Student: The target is the outer membrane protein assembly factor BamE, from Betaproteobacteria.

Target sequence: MVNSIQSFVRGAFIVSFFSALLSLAGCDRVATGELQVGQSTVADMKLKMGEPSEVRRNADREIWVYPLGPEGVKTYFMTVGPTGTLEKIDQVLTEANFARVQNGMTHDEVVAILGRHGKEQRYAMSINEITRAWKYNANNADMFFEVTYDGNGRVKASASVDPSLYRGSSK

Starting minibinder: SITEILIKKTEEFMADAQDKINKVQKFIKKVRKRIKKNNTKQDQKDLKKYQNQLRVYQTRYSDLSAERQALLAQ

This is the structural model for those sequences.
Amino acid sequence: MVNSIQSFVRGAFIVSFFSALLSLAGCDRVATGELQVGQSTVADMKLKMGEPSEVRRNADREIWVYPLGPEGVKTYFMTVGPTGTLEKIDQVLTEANFARVQNGMTHDEVVAILGRHGKEQRYAMSINEITRAWKYNANNADMFFEVTYDGNGRVKASASVDPSLYRGSSK
Amino acid sequence: SITEILIKKTEEFMADAQDKINKVQKFIKKVRKRIKKNNTKQDQKDLKKYQNQLRVYQTRYSDLSAERQALLAQ
């Protein structure tokens, strides 16, 4: 029965679910370890990724948020369906998502798109402006998406910049 | 003093912003030369990106300059 229990989990009786596991060769694989869309469960997500920093609920779906992975350049929004199955993995630090950040947004609205930032710097204290940055990888290079907030906490400007613009970088 | 420390930090931030301005201005000059030879959609996107970066860092420099003046007036 011990061999049968491991075989049951991998190949035996949860027919629709383990049929999906048995077809792993054709399933989408992601850099977050061995999680697979359409097959992995919330138990698998907790085992491989740990507890999410946040769970967002929308109707019968949840979005599990994993910000700024070990290298600090990837943030995952993982959509969980009503049966506890992983339906989607979104790496949200992308140029398409950066383009969604618009002037007048609050930081909470930006975090809803990108997750939490990794760096912040207040340059001019008297006007209470703050710049927050997301490090991300594009074309095998580390990049930063910078968002500047005005004294009322509203997005004033944003820019994607490469490392050559930072002090101490090779040109 | 604390004020002197803040002035020095502000001047360091201004120097950093100026360095970024200078670099982006060079990128703009190079992109404009490419556009003049063969105008592509990608180069137009790059130009808009660099112009936005320039505006961001020029504004940062201006804000820092005002901060420095306020600190010097103390």

All structures and binding effects here are predicted by evaluating computer-generated interfaces, not measured.

So if I introduce L64Y into the binder, does binding go down?

Tutor: Yes, predicted binding drops sharply. L64, on the second helix, rests against target Y123. Tyrosine also reaches target A124 and I127, but the first helix loses contacts with target Q121 and L165. The larger ring may disturb how the helices sit.

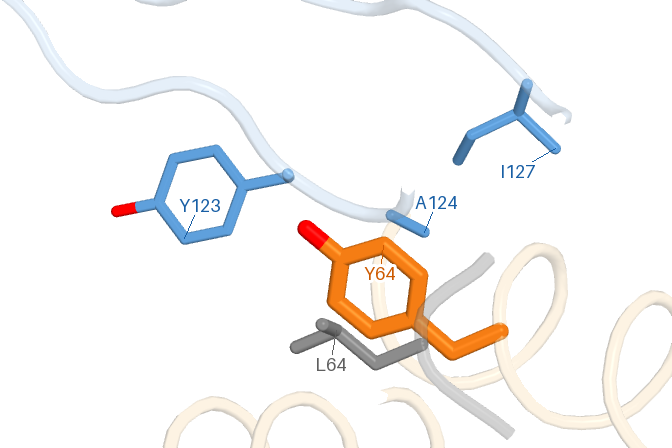
L64Y near target Y123, A124 and I127, with the old side chain gray, the new one orange and target residues blue. Throughout, dashed lines are the polar contacts of just the one model drawn; some don't hold up in repeat predictions, and the text doesn't count them.

Student: True or false: the Q53H variant would outperform the running best.

Tutor: False, it is predicted to underperform badly. Q53, on the second helix, hydrogen-bonds to the backbone of target S160 and lies against V161. Histidine yields no reliable pose, perhaps because its ring cannot reproduce the flexible amide's fit along that strand.

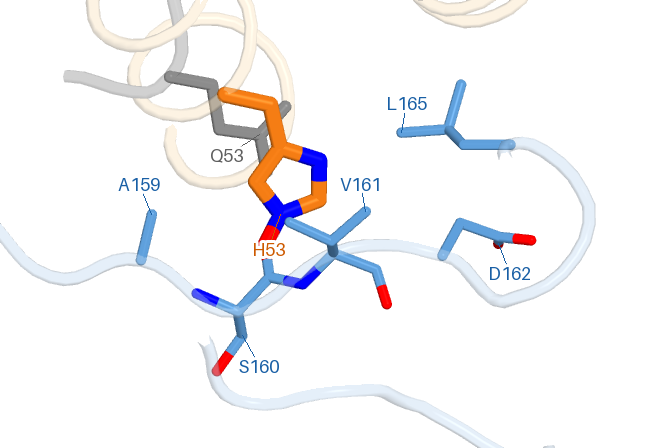
Q53H near target S160, V161 and L165.

Student: Can you tell me whether K49M with E67Q damages the interface?

Tutor: No, the pair likely benefits binding and becomes the running best. K49 only grazes target S160, whereas methionine finds a hydrophobic partner in target M143. E67 hydrogen-bonds to target M125 and S126; neutral glutamine keeps the S126 backbone bond and lies against I127. Binder L6, T10 and F13 also gain contacts on this loop, though some others disappear. Either substitution could be responsible.

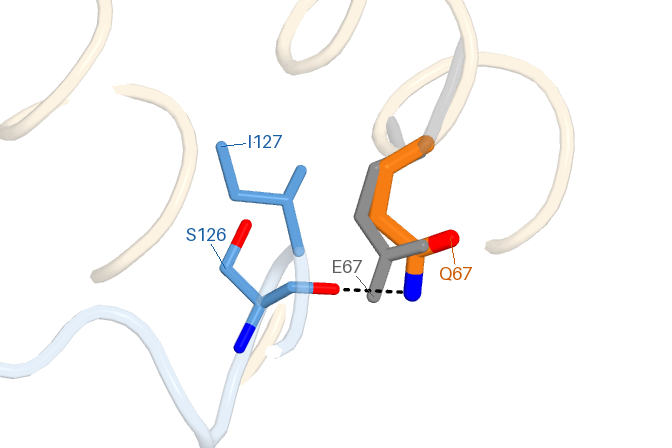
E67Q near target S126 and I127, with the old binder laid onto the new pose.

Student: If I introduce F13Y and Q53R, does binding go down?

Tutor: Yes, steeply in the prediction, with no trustworthy pose. F13, on the first helix, sits against target Y123 and S126. Its added hydroxyl could interfere, as could a long, charged arginine where Q53 meets the target strand.

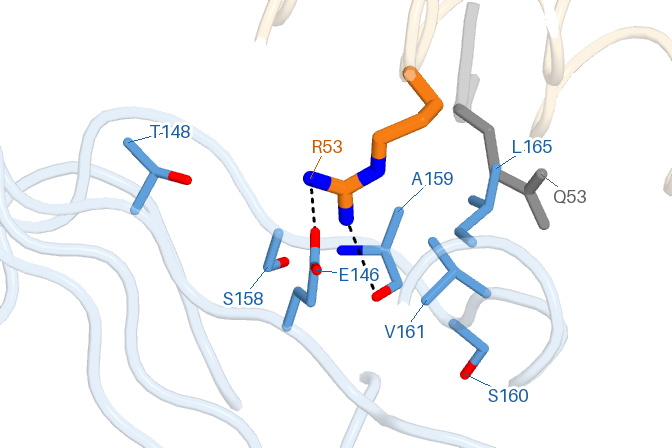
Q53R near target E146, S160 and V161.

Student: True or false: D16E with Q67I would outperform the running best.

Tutor: False, they are expected to tie, so neither substitution is kept. D16's salt bridge to target R167 gives way to a faint contact with Y123. Isoleucine still touches target S126 but cannot hydrogen-bond through its side chain. Those polar contacts may be dispensable.

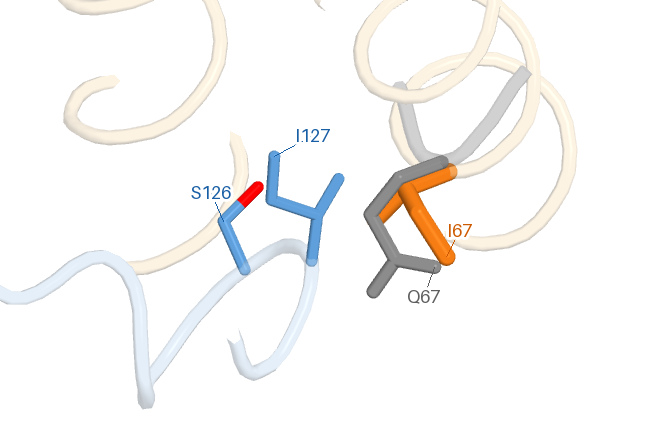
Q67I near target S126 and I127.

Student: Would A15V damage the interface?

Tutor: No, binding likely holds, and the running best stays. Neither residue at this first-helix position makes steady contact with the target.

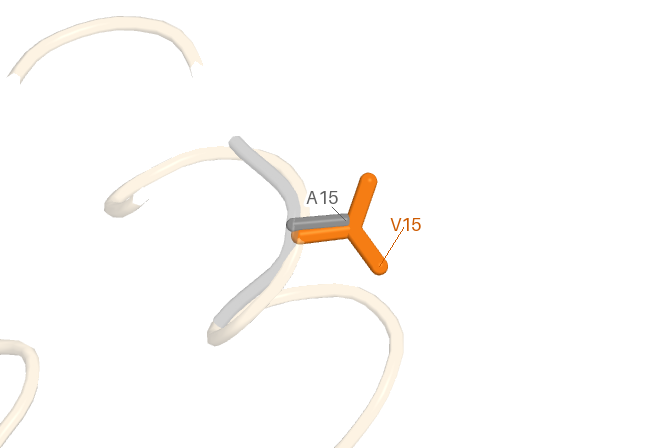
A15V, with no target residue close enough to draw.

Student: So if I introduce F27K, does binding go down?

Tutor: No, predicted binding goes up, making this the running best. F27, on the first helix, only brushes target S164 and L165. Lysine forms a salt bridge with target D162 and a hydrogen bond to S164, apparently suiting this polar edge better than an underused ring.

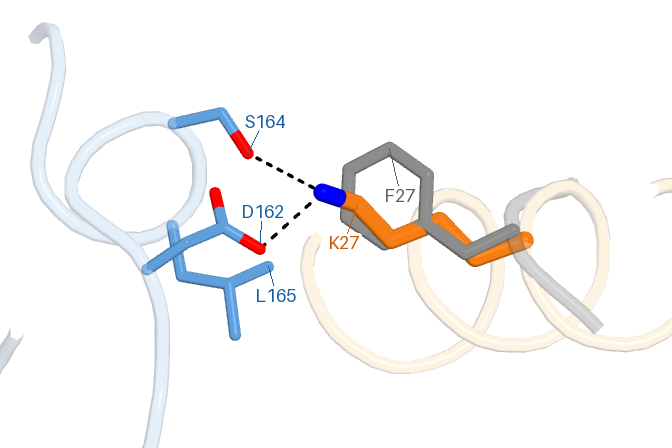
F27K near target D162, S164 and L165.

Student: True or false: the F13L variant would outperform the running best.

Tutor: False, it is predicted to underperform. Leucine keeps the contact with target Y123 but loses S126, and binder Q67 loses its bond to the S126 backbone. The broader phenylalanine may help seat that loop.

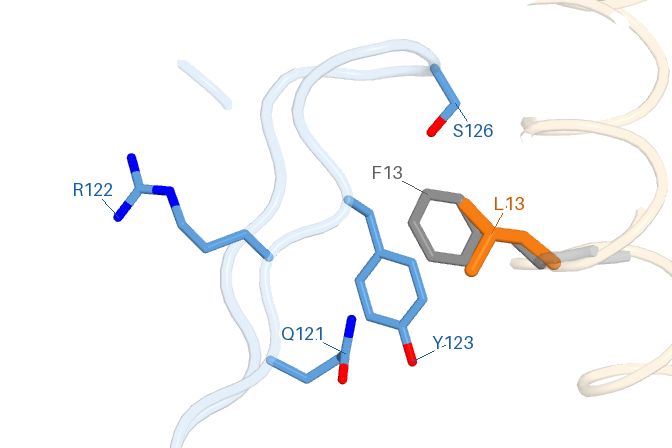
F13L near target Y123 and S126.

Student: Can you tell me whether K45R with R60K damages the interface?

Tutor: Yes, binding likely suffers greatly, although both charges are preserved. Position 45 loses its salt bridge to target E95. R60, on the second helix, hydrogen-bonds to target Y123, T131 and T148; lysine loses these bonds while gaining a salt bridge to E129. Arginine's branched tip probably matters, but the K45R loss could contribute too.

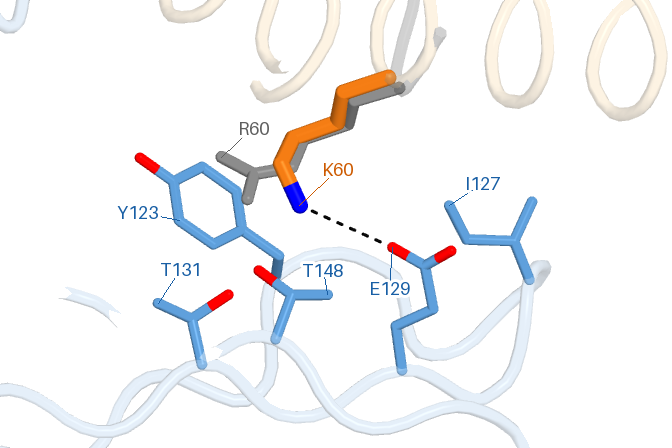
R60K near target Y123, E129, T131 and T148.

Student: If I introduce K20Y and K27E, does binding go down?

Tutor: No, it holds steady in the prediction, and the running best stands. K20 hydrogen-bonds to the backbone of target L165; tyrosine bonds to the D162 backbone instead and lies against L165 and Y166. E27 loses lysine's bonds to target D162 and S164. The pose shifts, trading first-helix contacts at target M125 and S126 for Q121 and R167, so gains may offset losses.

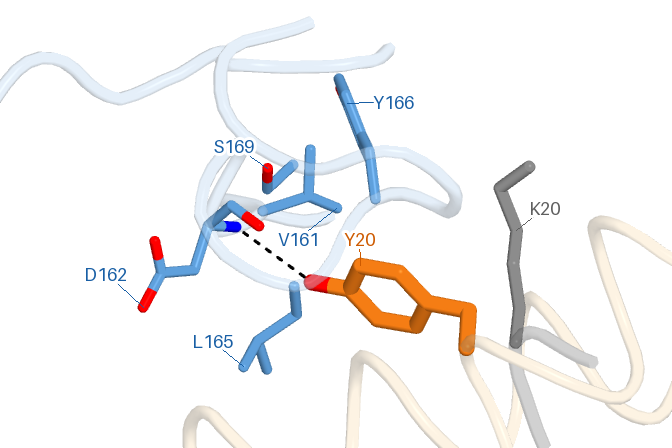
K20Y near target D162, L165 and Y166.

Student: True or false: D16W with R60Y would outperform the running best.

Tutor: False, it is expected to fall far behind, with no dependable pose. D16 now only skims target Y123, and tryptophan adds considerable bulk there. Tyrosine is unlikely to reproduce R60's hydrogen-bond network, though either substitution could be disruptive.

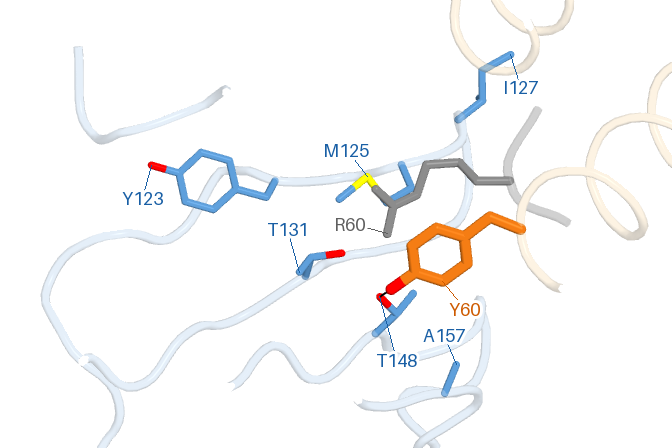
R60Y near target Y123, T131 and T148.

Student: Would D63W with L64Q damage the interface?

Tutor: Yes, binding likely suffers severely, and no convincing pose emerges. Both original residues touch target I127, and D63 forms a salt bridge with target K156. The pair removes that negative charge and makes a hydrophobic contact polar, either of which might explain the result.

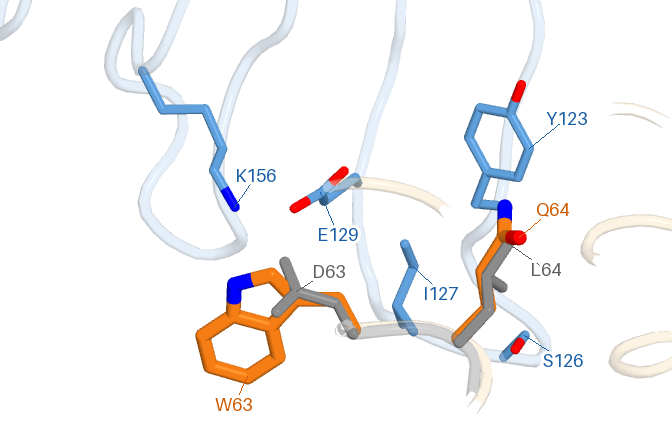
D63W and L64Q near target I127, E129 and K156, with the variant laid onto the earlier pose.

Student: So if I introduce N52Y and R60Y, does binding go down?

Tutor: Yes, predicted binding plunges, leaving no reliable pose. N52 hydrogen-bonds to the backbone of target S158, where a bulky ring may not fit. Both R60Y variants fare poorly, which casts suspicion on that substitution without isolating it.

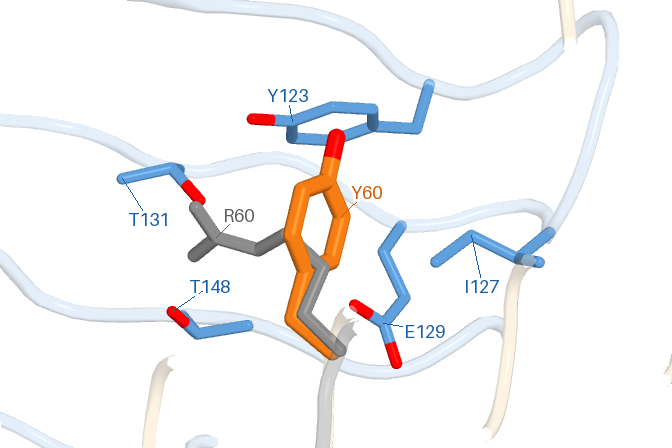
R60Y near target Y123, T131 and T148, with the variant laid onto the earlier pose.

Student: True or false: D16H with K20W would outperform the running best.

Tutor: False, it is predicted to do much worse. H16 has no steady partner. W20 keeps the bond to target L165's backbone and touches M125, L165 and Y166, but binder T10 loses its hydrogen bond to target S126, and K23 and K27 lose theirs to S164. The large ring may displace the first helix, though D16H could share the blame.

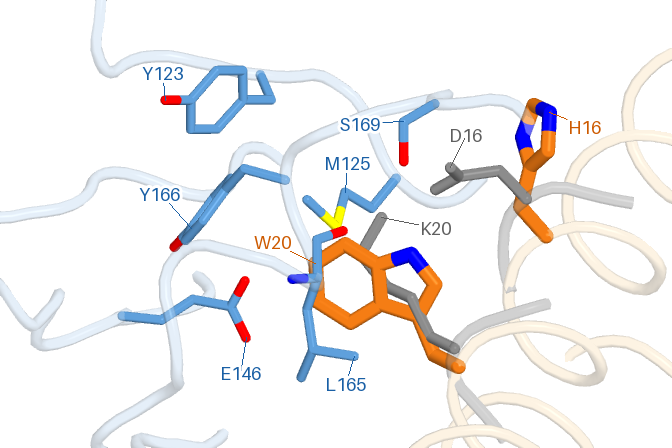
K20W and D16H near target Y123, M125, L165 and Y166.

Student: Can you tell me whether L6V with D63E damages the interface?

Tutor: No, the pair likely benefits binding and becomes the running best. Valine still meets target M125. Glutamate, like aspartate, touches target I127 and pairs with K156, despite the like-charged E129 nearby. Binder T10 now also nestles against target S126, but the contacts change too little to explain the gain.

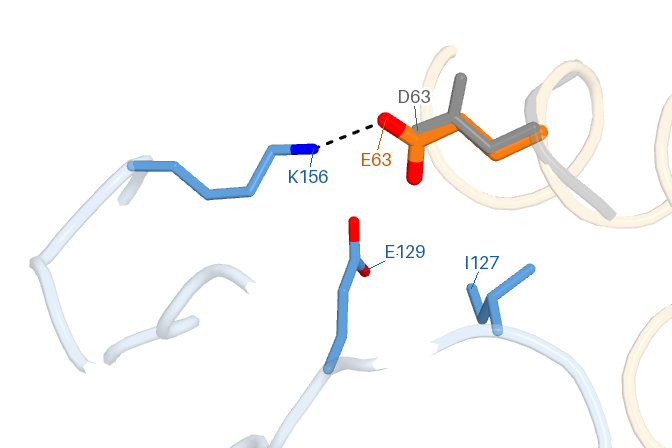
D63E near target I127, E129 and K156.

Student: If I introduce V6L and Q53Y, does binding go down?

Tutor: Yes, the predicted drop is large, with no credible pose. V6L restores a leucine that previously sat against target M125, so the likelier cause is Q53Y, which removes the amide bonded to target S160's backbone.

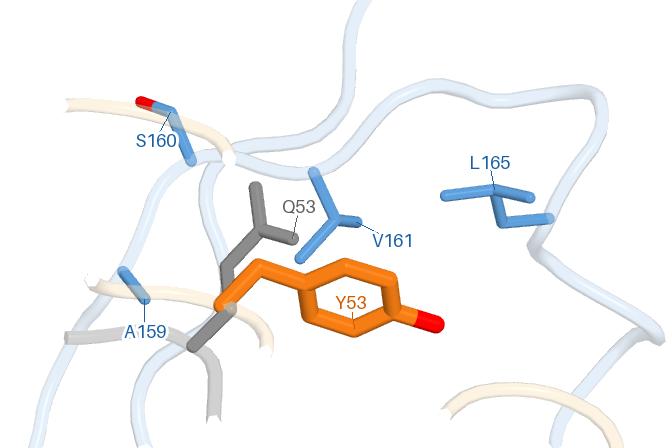
Q53Y near target S160, V161 and L165.

Student: Which design is best overall, and what does this target want?

Tutor: The best carries L6V, F27K, K49M, D63E and E67Q. It has a confidently modelled interface and is predicted to bind far better than the start.

Final sequence: SITEIVIKKTEEFMADAQDKINKVQKKIKKVRKRIKKNNTKQDQKDLKMYQNQLRVYQTRYSELSAQRQALLAQ

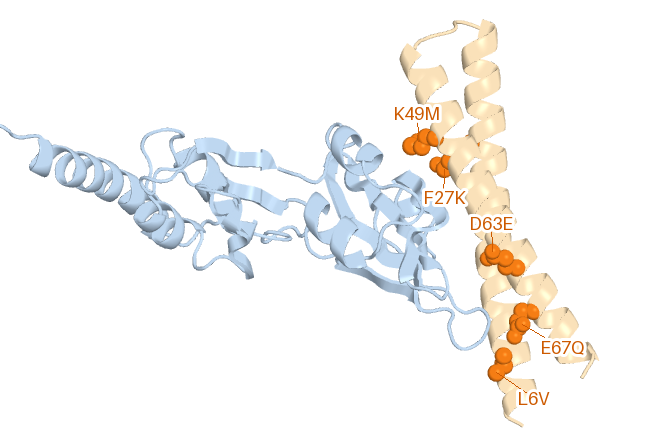
The final complex, with the target pale blue, the binder pale orange and substituted side chains as orange spheres.

Tutor: On the binder's second helix, the predictions favor amides at 52 and 53 for the backbone of target S158 and S160, and arginine at 60 for target Y123, T131 and T148. They also favor an acid at 63 facing target K156 and leucine at 64 against I127. Binder K45 and Y57 retain polar contacts with target E95 and E146, while M49, now against target S160, and Q67 are favored as a pair.

On the first helix, they favor an aliphatic residue at 6 against target M125, phenylalanine at 13 against Y123 and S126, and lysine at 27 for D162 and S164. Binder K20, K23 and V24 surround target L165.

The predictions argue against replacing Q53 or R60, shrinking F13, or adding bulky rings at 64 and probably its neighbors, since extra local contacts can come at the expense of the wider fit.